Stepwise changes to a nanobody modelled against a DUF3558 protein

The target was a DUF3558 domain-containing protein from Pseudonocardiaceae, possibly a single domain of it: MLAGVVIAVVAGCSPGETGGDPRPATSEARATSESAEPTESKPSRPKEIKLDGVQPCSTLTTAQQGELKIDEARDRELDVLNNGEPAPTCRFRANGATLFSYNVSLVVGEGIEYWEGGSNLDVDAKTVAGFAAYQYKLSGTSEGYCSYAVDVADKEQVIVQFLPIGEGFTQDQMCQNAAKGAESVLATLQTLK

The starting nanobody, numbered sequentially like the target, was: EVQLVESGGGTVQPGGSLRLSCEVSGTIRNIYYAGWDRQAPGKQRELVATIFGNGNTRYADSVKGRFAISRDKDKNTVYLEMNNLKPEDTAVYYCDVFVGLAGSGRQVWSWGQGTQVTVSS

Modelled complex:
């Protein structure tokens, strides 16, 4: 077991390999490093909708507002994530026989992954007009609201909240209304962009 | 339920000052938004001033430097100090809040019926 064994190992493999195939896609292990090619879990979007320049109160057409019984729309800014960064928001309100509001907030700088860490919320994965979304609501109560956060672009989301005024809605009704509002908003957004 | 009582409107001369108040009743956990809008006859409603839960404020360009929004957390009251008033400030002013209720955590929009501000010589 002479030094020759060591030398032969090293020398024997180098340039002669040039005749050897170039590397098995060493590229393989190596080029396609597992760590360099992480398993992506981002959902596919039918379309990327960047929210810059979108006016919040233009996210529902007059016809859609009528179908949802909305008769008032007002521009606001709302810290909808409670993180100190207000988002452009439209409050769409129904002032008829049943009182309620939809808030539509246009959030940039934070994607729907934000909701994956909620502790006092029930968060469920959903789809809105083919876009990935989270439905979220308060845990342990049938009161409050129901919201959809829709994945429209990298680090951007549209949040549609349904908020009853007073009583008269079950949690299931609030979430059905929020879903309907989110579908309508997404239908309109796709025509604006 | 959340109720709003607006006060402090009236008639003043150009250059005068008014302080509007909006008292919010109910047990409130968080204020996400509080603001003042105004609407002159025949005009669209205009956002005038906003104060957010973190204390940051924003103003319409037409009032910046003349108006100041603030709140008193102990009294659940939102104020609009209006200084150097001009005829174009004549409008009905509306207080508007988006809050979380204590206990249930329910989020509620609420607004007042408005208070008239008239600036005339």
């Amino acid at each position: 077991m002479l030094a020759g064994v060591v030398i032969a190992v090293v020398a024997g493999c180098s340039p002669g390999e040039t005749g050897g195939d170039p590397r098995p896609a060493t590229s393989e292990a190596r080029a396609t490093s597992e760590s360099a090619e992480p398993t992506e879990s981002k959902p596919s979007r039918p379309k990327e909708i960047k929210l810059d320049g979108v006016q919040p109160c233009s996210t529902l057409t007059t016809a859609q507002q009528g179908e949802l019984k909305i008769d008032e729309a007002r521009d606001r800014e709302l810290d909808v994530l409670n993180n100190g960064e207000p988002a452009p928001t439209c409050r769409f309100r129904a002032n008829g026989a049943t009182l309620f509001s939809y808030n539509v907030s246009l959030v940039v700088g934070e994607g729907i992954e934000y909701w994956e860490g909620g502790s006092n919320l029930d968060v469920d994965a959903k789809t809105v007009a083919g876009f990935a979304a989270y439905q979220y609501k308060l845990s342990g109560t049938s009161e409050g609201y129901c919201s959809y956060a829709v994945d429209v672009a990298d680090k951007e989301q549209v949040i549609v909240q349904f908020l009853p005024i007073g009583e008269g809605f079950t949690q299931d009704q609030m979430c059905q209304n929020a879903a309907k509002g989110a579908e309508s908003v997404l239908a309109t957004l796709q025509t604006l962009k | 339920e959340v109720q709003l009582v607006e006060s402090g409107g009236g008639t003043v001369q150009p250059g005068g000052s008014l302080r509007l108040s909006c008292e919010v009743s109910g047990t409130i956990r968080n204020i996400y938004y509080a603001g003042w809008d105004r609407q002159a006859p025949g005009k669209q409603r205009e956002l005038v001033a906003t104060i957010f839960g973190n204390g940051n404020t924003r103003y319409a360009d037409s009032v910046k430097g003349r108006f100041a929004i603030s709140r008193d957390k102990d009294k659940n009251t939102v104020y609009l100090e209006m200084n150097n008033l001009k005829p174009e400030d004549t409008a009905v002013y509306y207080c508007d809040v988006f809050v979380g209720l204590a206990g249930s955590g329910r989020q509620v929009w609420s607004w007042g019926q408005g208070t008239q501000v008239t600036v005339s010589s």

All structures and outcomes described here were predicted by computation, and none was measured.

Upon W109→D in the binder's CDR3, the first step, the complex was predicted to form more readily. The tryptophan had rested against target R76, R91 and N103, with a hydrogen bond to N103. The aspartate instead made a salt bridge with R91, plausibly suiting this arginine-rich strand surface. The pose also shifted, and binder Y32 gained a backbone-to-backbone hydrogen bond with target D79, so the benefit may not have been purely local. This variant became the template for the next step.

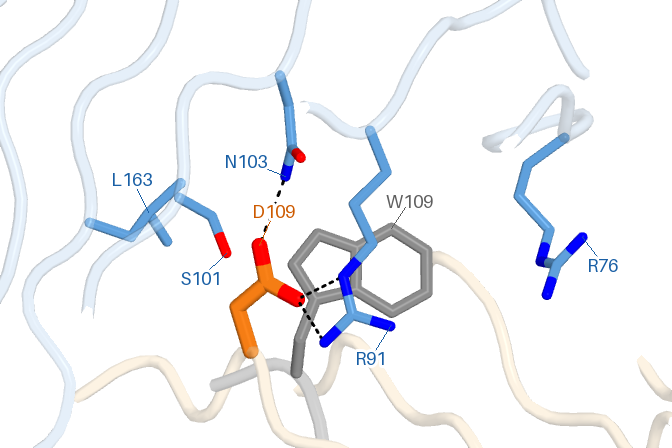
W109→D beside target R76, R91, N103 and L163, with the old side chain gray, the new one orange and target residues blue. Dashes in these pictures mark polar contacts in a single prediction; some don't hold up in repeat predictions, and the text doesn't count them.

With D96→N swapped into CDR3 in step 2, the nanobody ended up a far weaker predicted binder than the template. The aspartate had formed salt bridges with target R76 and R91, whereas the variant could not be placed reliably on the target. Asparagine has nearly the same shape but no charge, which suggested that the charge was what mattered. D96 was retained.

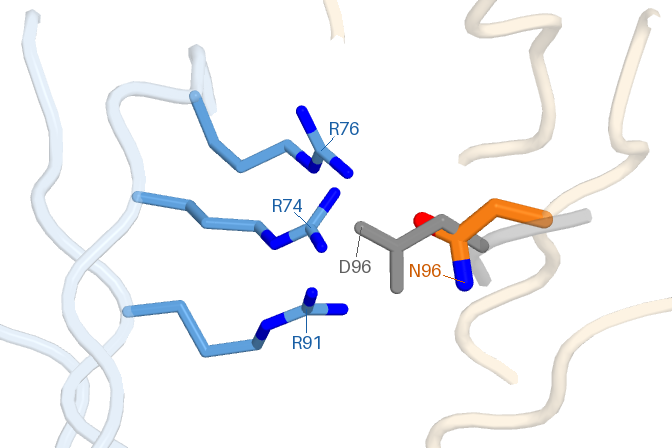
D96→N with target R74, R76 and R91.

The S110→N variant of step 3 was computed to bind the target better. This CDR3 serine had only grazed target R91, while the asparagine hydrogen-bonded to target R93, probably because its amide reached farther. Target R76 also exchanged salt-bridge partners, losing binder D37 and gaining binder D109. N110 joined D109 in the template.

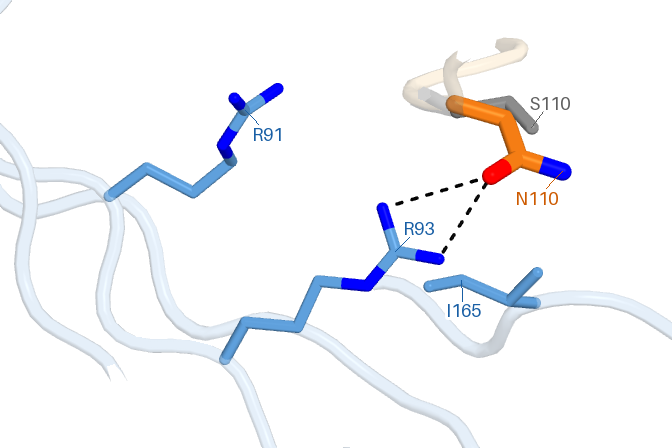
S110→N with target R91, R93 and I165.

As far as predicted binding went, D96→Q in step 4 was highly detrimental. The salt bridges to target R76 and R91 were again given up, and no dependable complex emerged. A longer neutral amide evidently replaced the carboxylate no better than a short one, and the change was dropped.

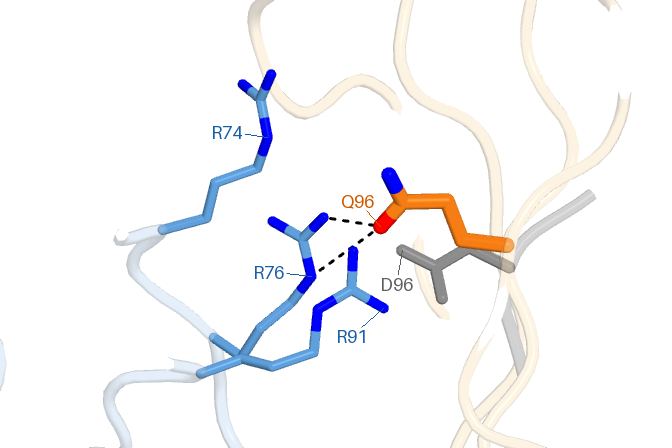
D96→Q with target R74, R76 and R91.

Upon S104→A and V108→A in step 5, the modelled complex formed much less readily. These CDR3 residues had only brushed target L138 and L163, respectively, yet the variant had no well-defined binding mode. Such light contacts did not explain the loss. An effect on loop shape was possible, but neither change could be singled out, and both were discarded.

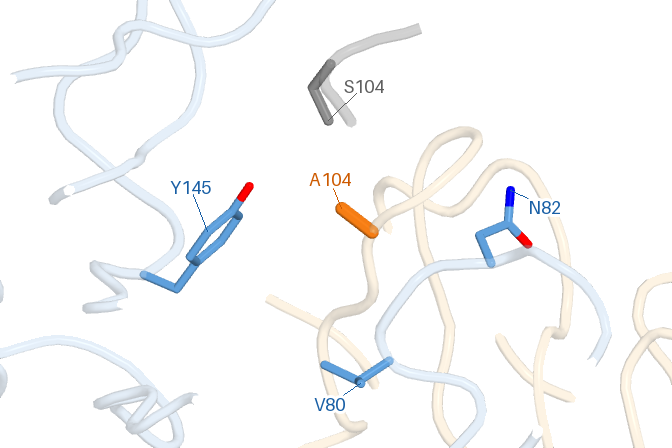
S104→A with target V80, N82 and Y145, the variant superposed on the earlier design's pose.

With Y32→E and S104→I swapped in at step 6, the nanobody was expected to be a far weaker binder. Y32, in CDR1, had lain along target L78, D79, V80 and N82, its backbone bonded to that of D79, while binder S104 had little contact. The variant's position on the target was uncertain. Glutamate removed an aromatic ring and may have been repelled by D79, although the isoleucine could also have contributed. The template stood.

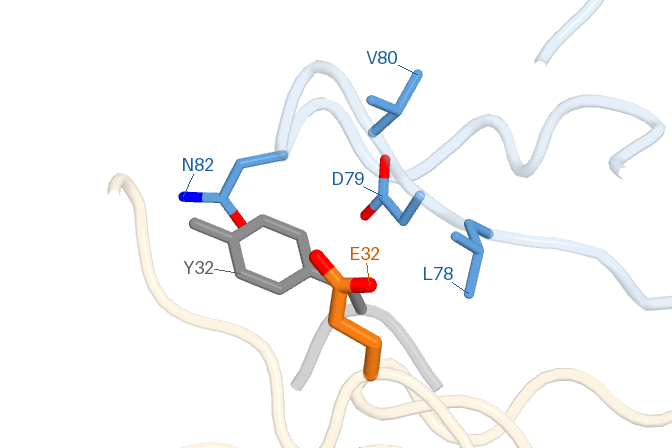
Y32→E with target L78, D79, V80 and N82.

The F98→V variant of step 7 was predicted to bind much worse. The CDR3 phenylalanine had pressed against target L78, N103 and L163, and with valine no convincing arrangement was found. The two leucines offer a hydrophobic patch that a short, branched side chain probably could not cover. The change was not kept.

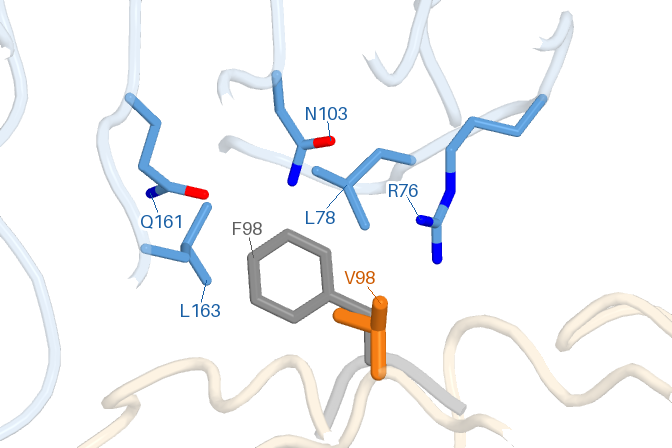
F98→V with target R76, L78, N103, Q161 and L163.

For computed binding, G105→L in step 8 was strongly detrimental. The CDR3 glycine had been in marginal contact with target L138, but a leucine there left the complex poorly defined. There may have been no room for a side chain, or the loop may have needed backbone angles that glycine adopts most easily. G105 stayed.

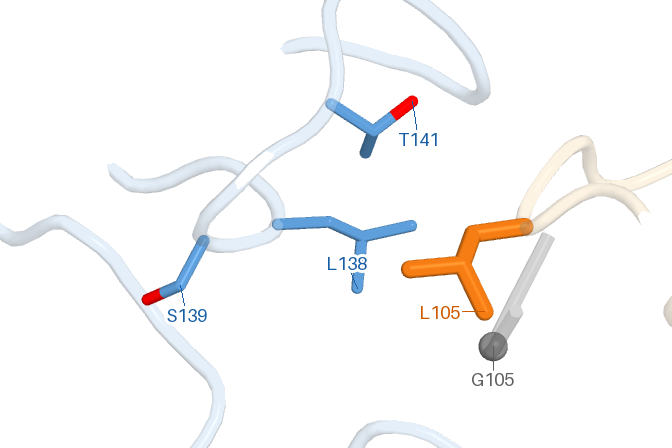
G105→L with target L138, S139 and T141.

Upon Y32→T and G105→T in step 9, the complex was predicted to form far less readily, and no trustworthy pose was obtained. One change removed the ring lying along the target's L78 to N82 stretch, and the other put a branched side chain on the glycine near target L138. Either might have sufficed, and neither was carried forward.

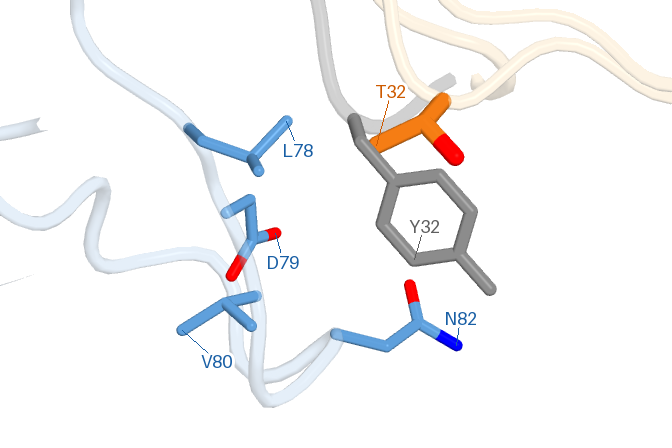
Y32→T with target L78, D79, V80 and N82.

With F98→Y and D109→W swapped in at step 10, the nanobody ended up a stronger predicted binder. Y98 kept the ring's contacts with target L78 and L163 and added a hydrogen bond to target Q161. D109 had by then been forming salt bridges with target R76 and R91, hydrogen-bonding to N103 and touching L163. The restored tryptophan covered all of these and L78, and its backbone hydrogen-bonded to target R93. Binder D37 moved its salt bridge from target R74 back to R76, binder R106 bonded to the backbone of target I165, and binder Y32 lost contact with target D79.

Both changes entered the template, and the gain could not be assigned to either alone. Since aspartate had outperformed tryptophan in step 1, the preference at 109 may have depended on neighbouring binder residues 98 and 110.

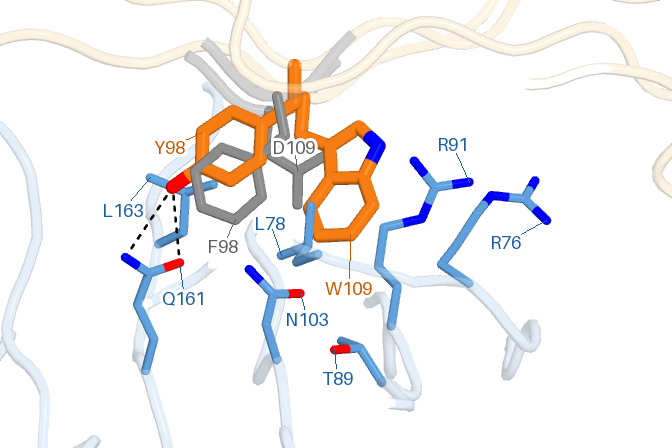
F98→Y and D109→W with target R76, L78, R91, N103, Q161 and L163.

The variant carrying R58→T and S104→V, in step 11, was modelled to bind far worse. R58, in CDR2, had formed a salt bridge with target E77, and the backbone of binder S104 had hydrogen-bonded to target T141. The variant did not settle into a reliable complex. Threonine could not supply the positive charge, and valine may have distorted CDR3, but their effects were not separated. Both were rejected.

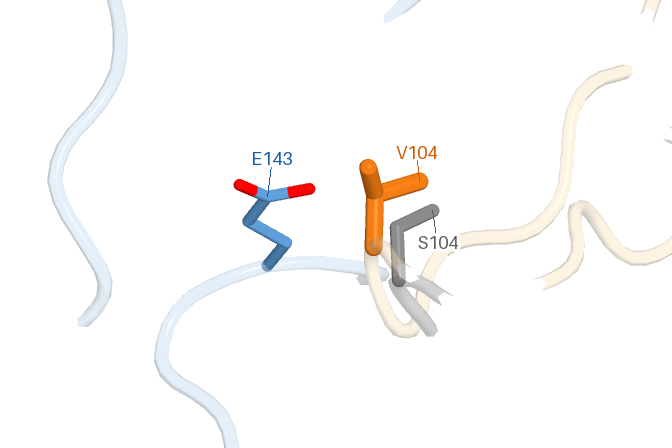
S104→V with target E143, the variant superposed on the earlier design's pose.

As far as predicted binding went, the pairing of Y98→F and G105→A in step 12 was very detrimental. F98 still lay on target L78 and L163 but lacked the hydroxyl that had bonded to Q161. Where the glycine had skimmed target L138, E143 and G144, the alanine sat against T141 and E143. The lost hydrogen bond or a crowded loop could have been responsible, and the template was left unchanged.

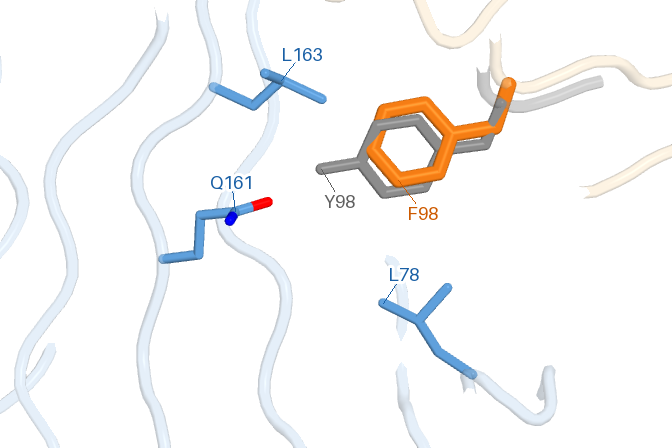
Y98→F with target L78, Q161 and L163.

Upon Y98→F and Q107→L in step 13, the computed complex formed much less readily. The bond to target Q161 was lost again, while the leucine in CDR3 rested on target Y145 as the glutamine had. Binder Y32 regained its backbone bond to target D79, but binder W109 lost its backbone bond to target R93, and binder W111 left target E72. The change shared with step 12 pointed to the Y98 hydroxyl, although it was never tested alone. Neither change was kept.

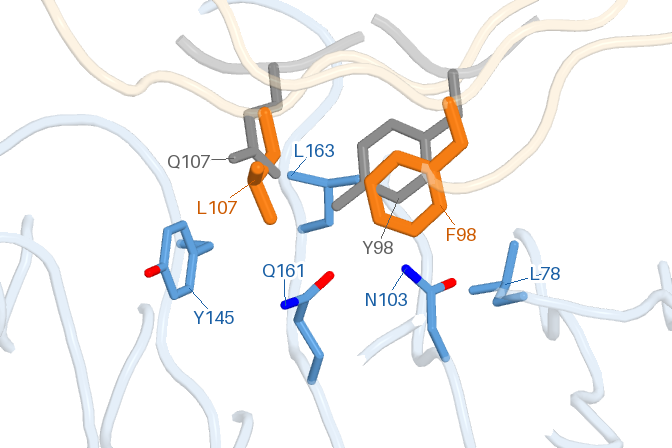
Y98→F and Q107→L with target L78, N103, Y145, Q161 and L163.

With D96→Q swapped in at step 14, this time on the template carrying Y98 and W109, the nanobody was a far weaker predicted binder. Without the salt bridges to target R76 and R91, its placement was again unresolved. The need for this charge appeared to persist despite the altered neighbours, and D96 remained.

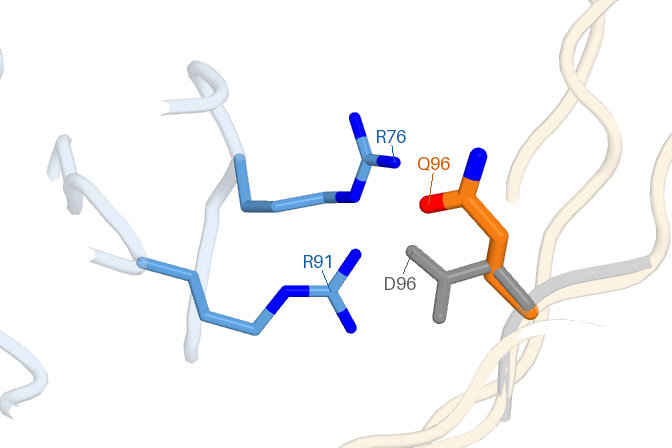
D96→Q with target R76 and R91, the variant superposed on the earlier design's pose.

The W109→V variant of step 15 was expected to bind worse. Of the tryptophan's contacts with target R76, L78, R91, R93, N103 and L163, valine kept only L163. The pose shifted: binder Y32 bonded to the backbone of target D79 and binder W111 met target R74, but binder R106 lost its bond to target I165. Valine had neither a broad ring nor a negative charge, so it presumably could engage the arginines in neither of the ways seen earlier. W109 was retained.

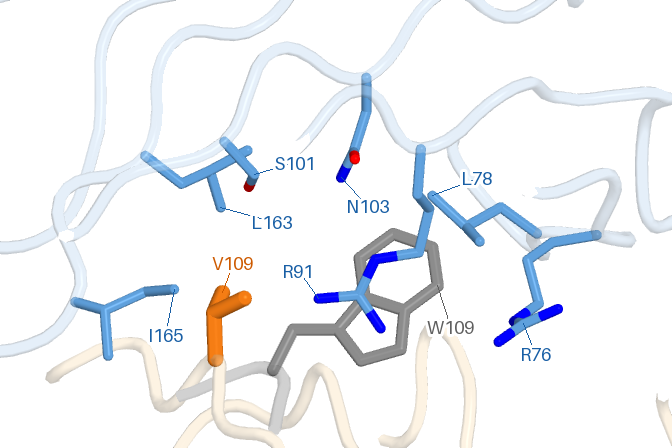
W109→V with target R76, L78, R91, N103 and L163.

For modelled binding, N110→Y in step 16 was detrimental. The asparagine's hydrogen bond to target R93 disappeared, and the tyrosine found no lasting partner. Binder V108 gained contact with target I165 and binder W109 bonded to target N103, but the links from binder Y98, W109 and W111 to target Q161, R93 and E72, respectively, were lost. An amide seemed to suit R93 better than either a short serine or a bulky ring, and N110 stayed.

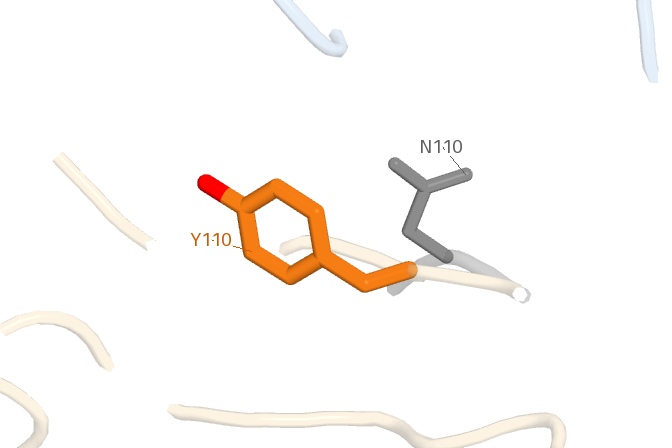
N110→Y, with the old binder superposed on the new pose and no target residue near enough to be drawn.

Upon N54→L in step 17, the complex was predicted to form more readily. This CDR2 asparagine had scarcely reached target G84, whereas the leucine lay against N82 and N83 in the same target loop. Although those residues are polar, a nonpolar side chain can bury surface against them, which may have outweighed binder W109 losing its contact with target L78 and its backbone bond to R93. L54 was added to the template.

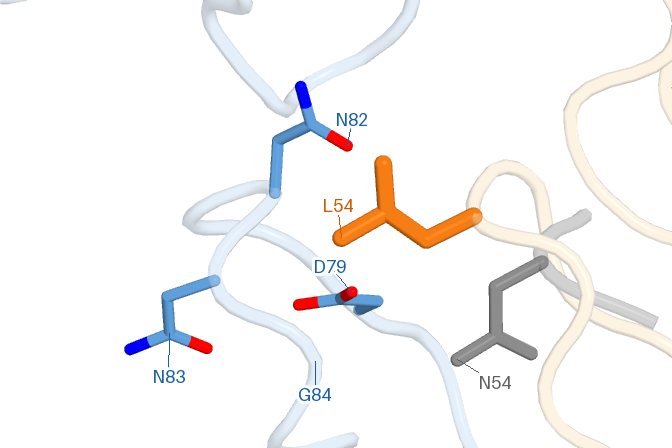
N54→L with target D79, N82, N83 and G84.

With Y32→T swapped in alone at step 18, the nanobody ended up a far weaker computed binder, with no credible pose. In this template Y32 had no persistent contact with the target, so the contacts did not explain the result. The tyrosine may have supported the shape of CDR1 or a neighbouring loop, and it was retained.

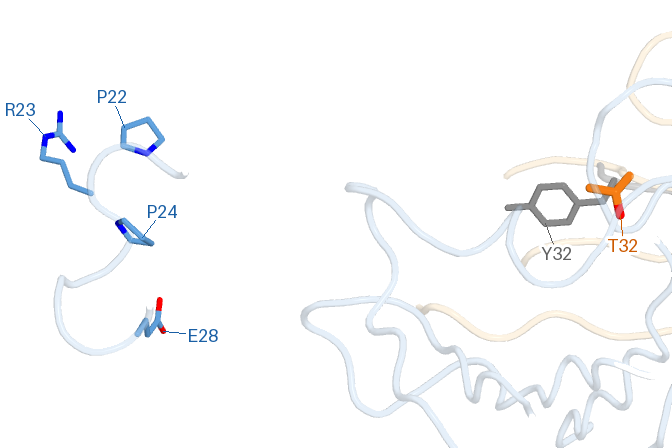
Y32→T with target P22, R23, P24 and E28.

The best design was therefore that of step 17, which differed from the start by N54→L, F98→Y and S110→N. It was predicted to bind far better than the starting nanobody, with a confidently modelled interface: EVQLVESGGGTVQPGGSLRLSCEVSGTIRNIYYAGWDRQAPGKQRELVATIFGLGNTRYADSVKGRFAISRDKDKNTVYLEMNNLKPEDTAVYYCDVYVGLAGSGRQVWNWGQGTQVTVSS

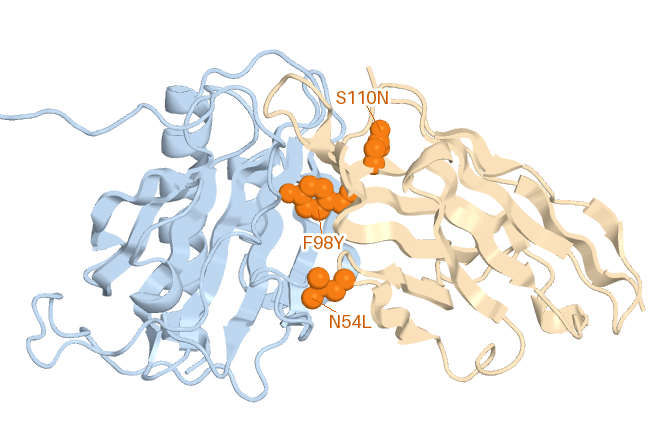
The final complex, with the target pale blue, the binder pale orange and side chains that differ from the start as orange spheres.

Overall, the predictions favored a binder that met the target's strand arginines with both negative charge and aromatic surface. Binder D96 paired with target R76 and R91, supported by binder D37 at R76, while binder W109 and W111 lay across R76, R91 and R93 between them. Aspartate was also favored at 109 in the starting background. Binder position 110 favored asparagine for target R93, and 54 favored leucine against the target's N82 and N83. Position 98 favored an aromatic ring over target L78 and L163, probably best as a tyrosine reaching Q161. Binder R58 and R106 complemented target E77 and E167, though their individual contributions were not isolated.

The predictions disfavored neutral amides at binder position 96, valine at 98 or 109, tyrosine at 110, and threonine in place of Y32. Every variant that replaced Y32, S104 or G105 fared far worse, although S104 was only ever changed alongside another residue. Sparse contact with this target was thus no assurance that a loop position was free to vary.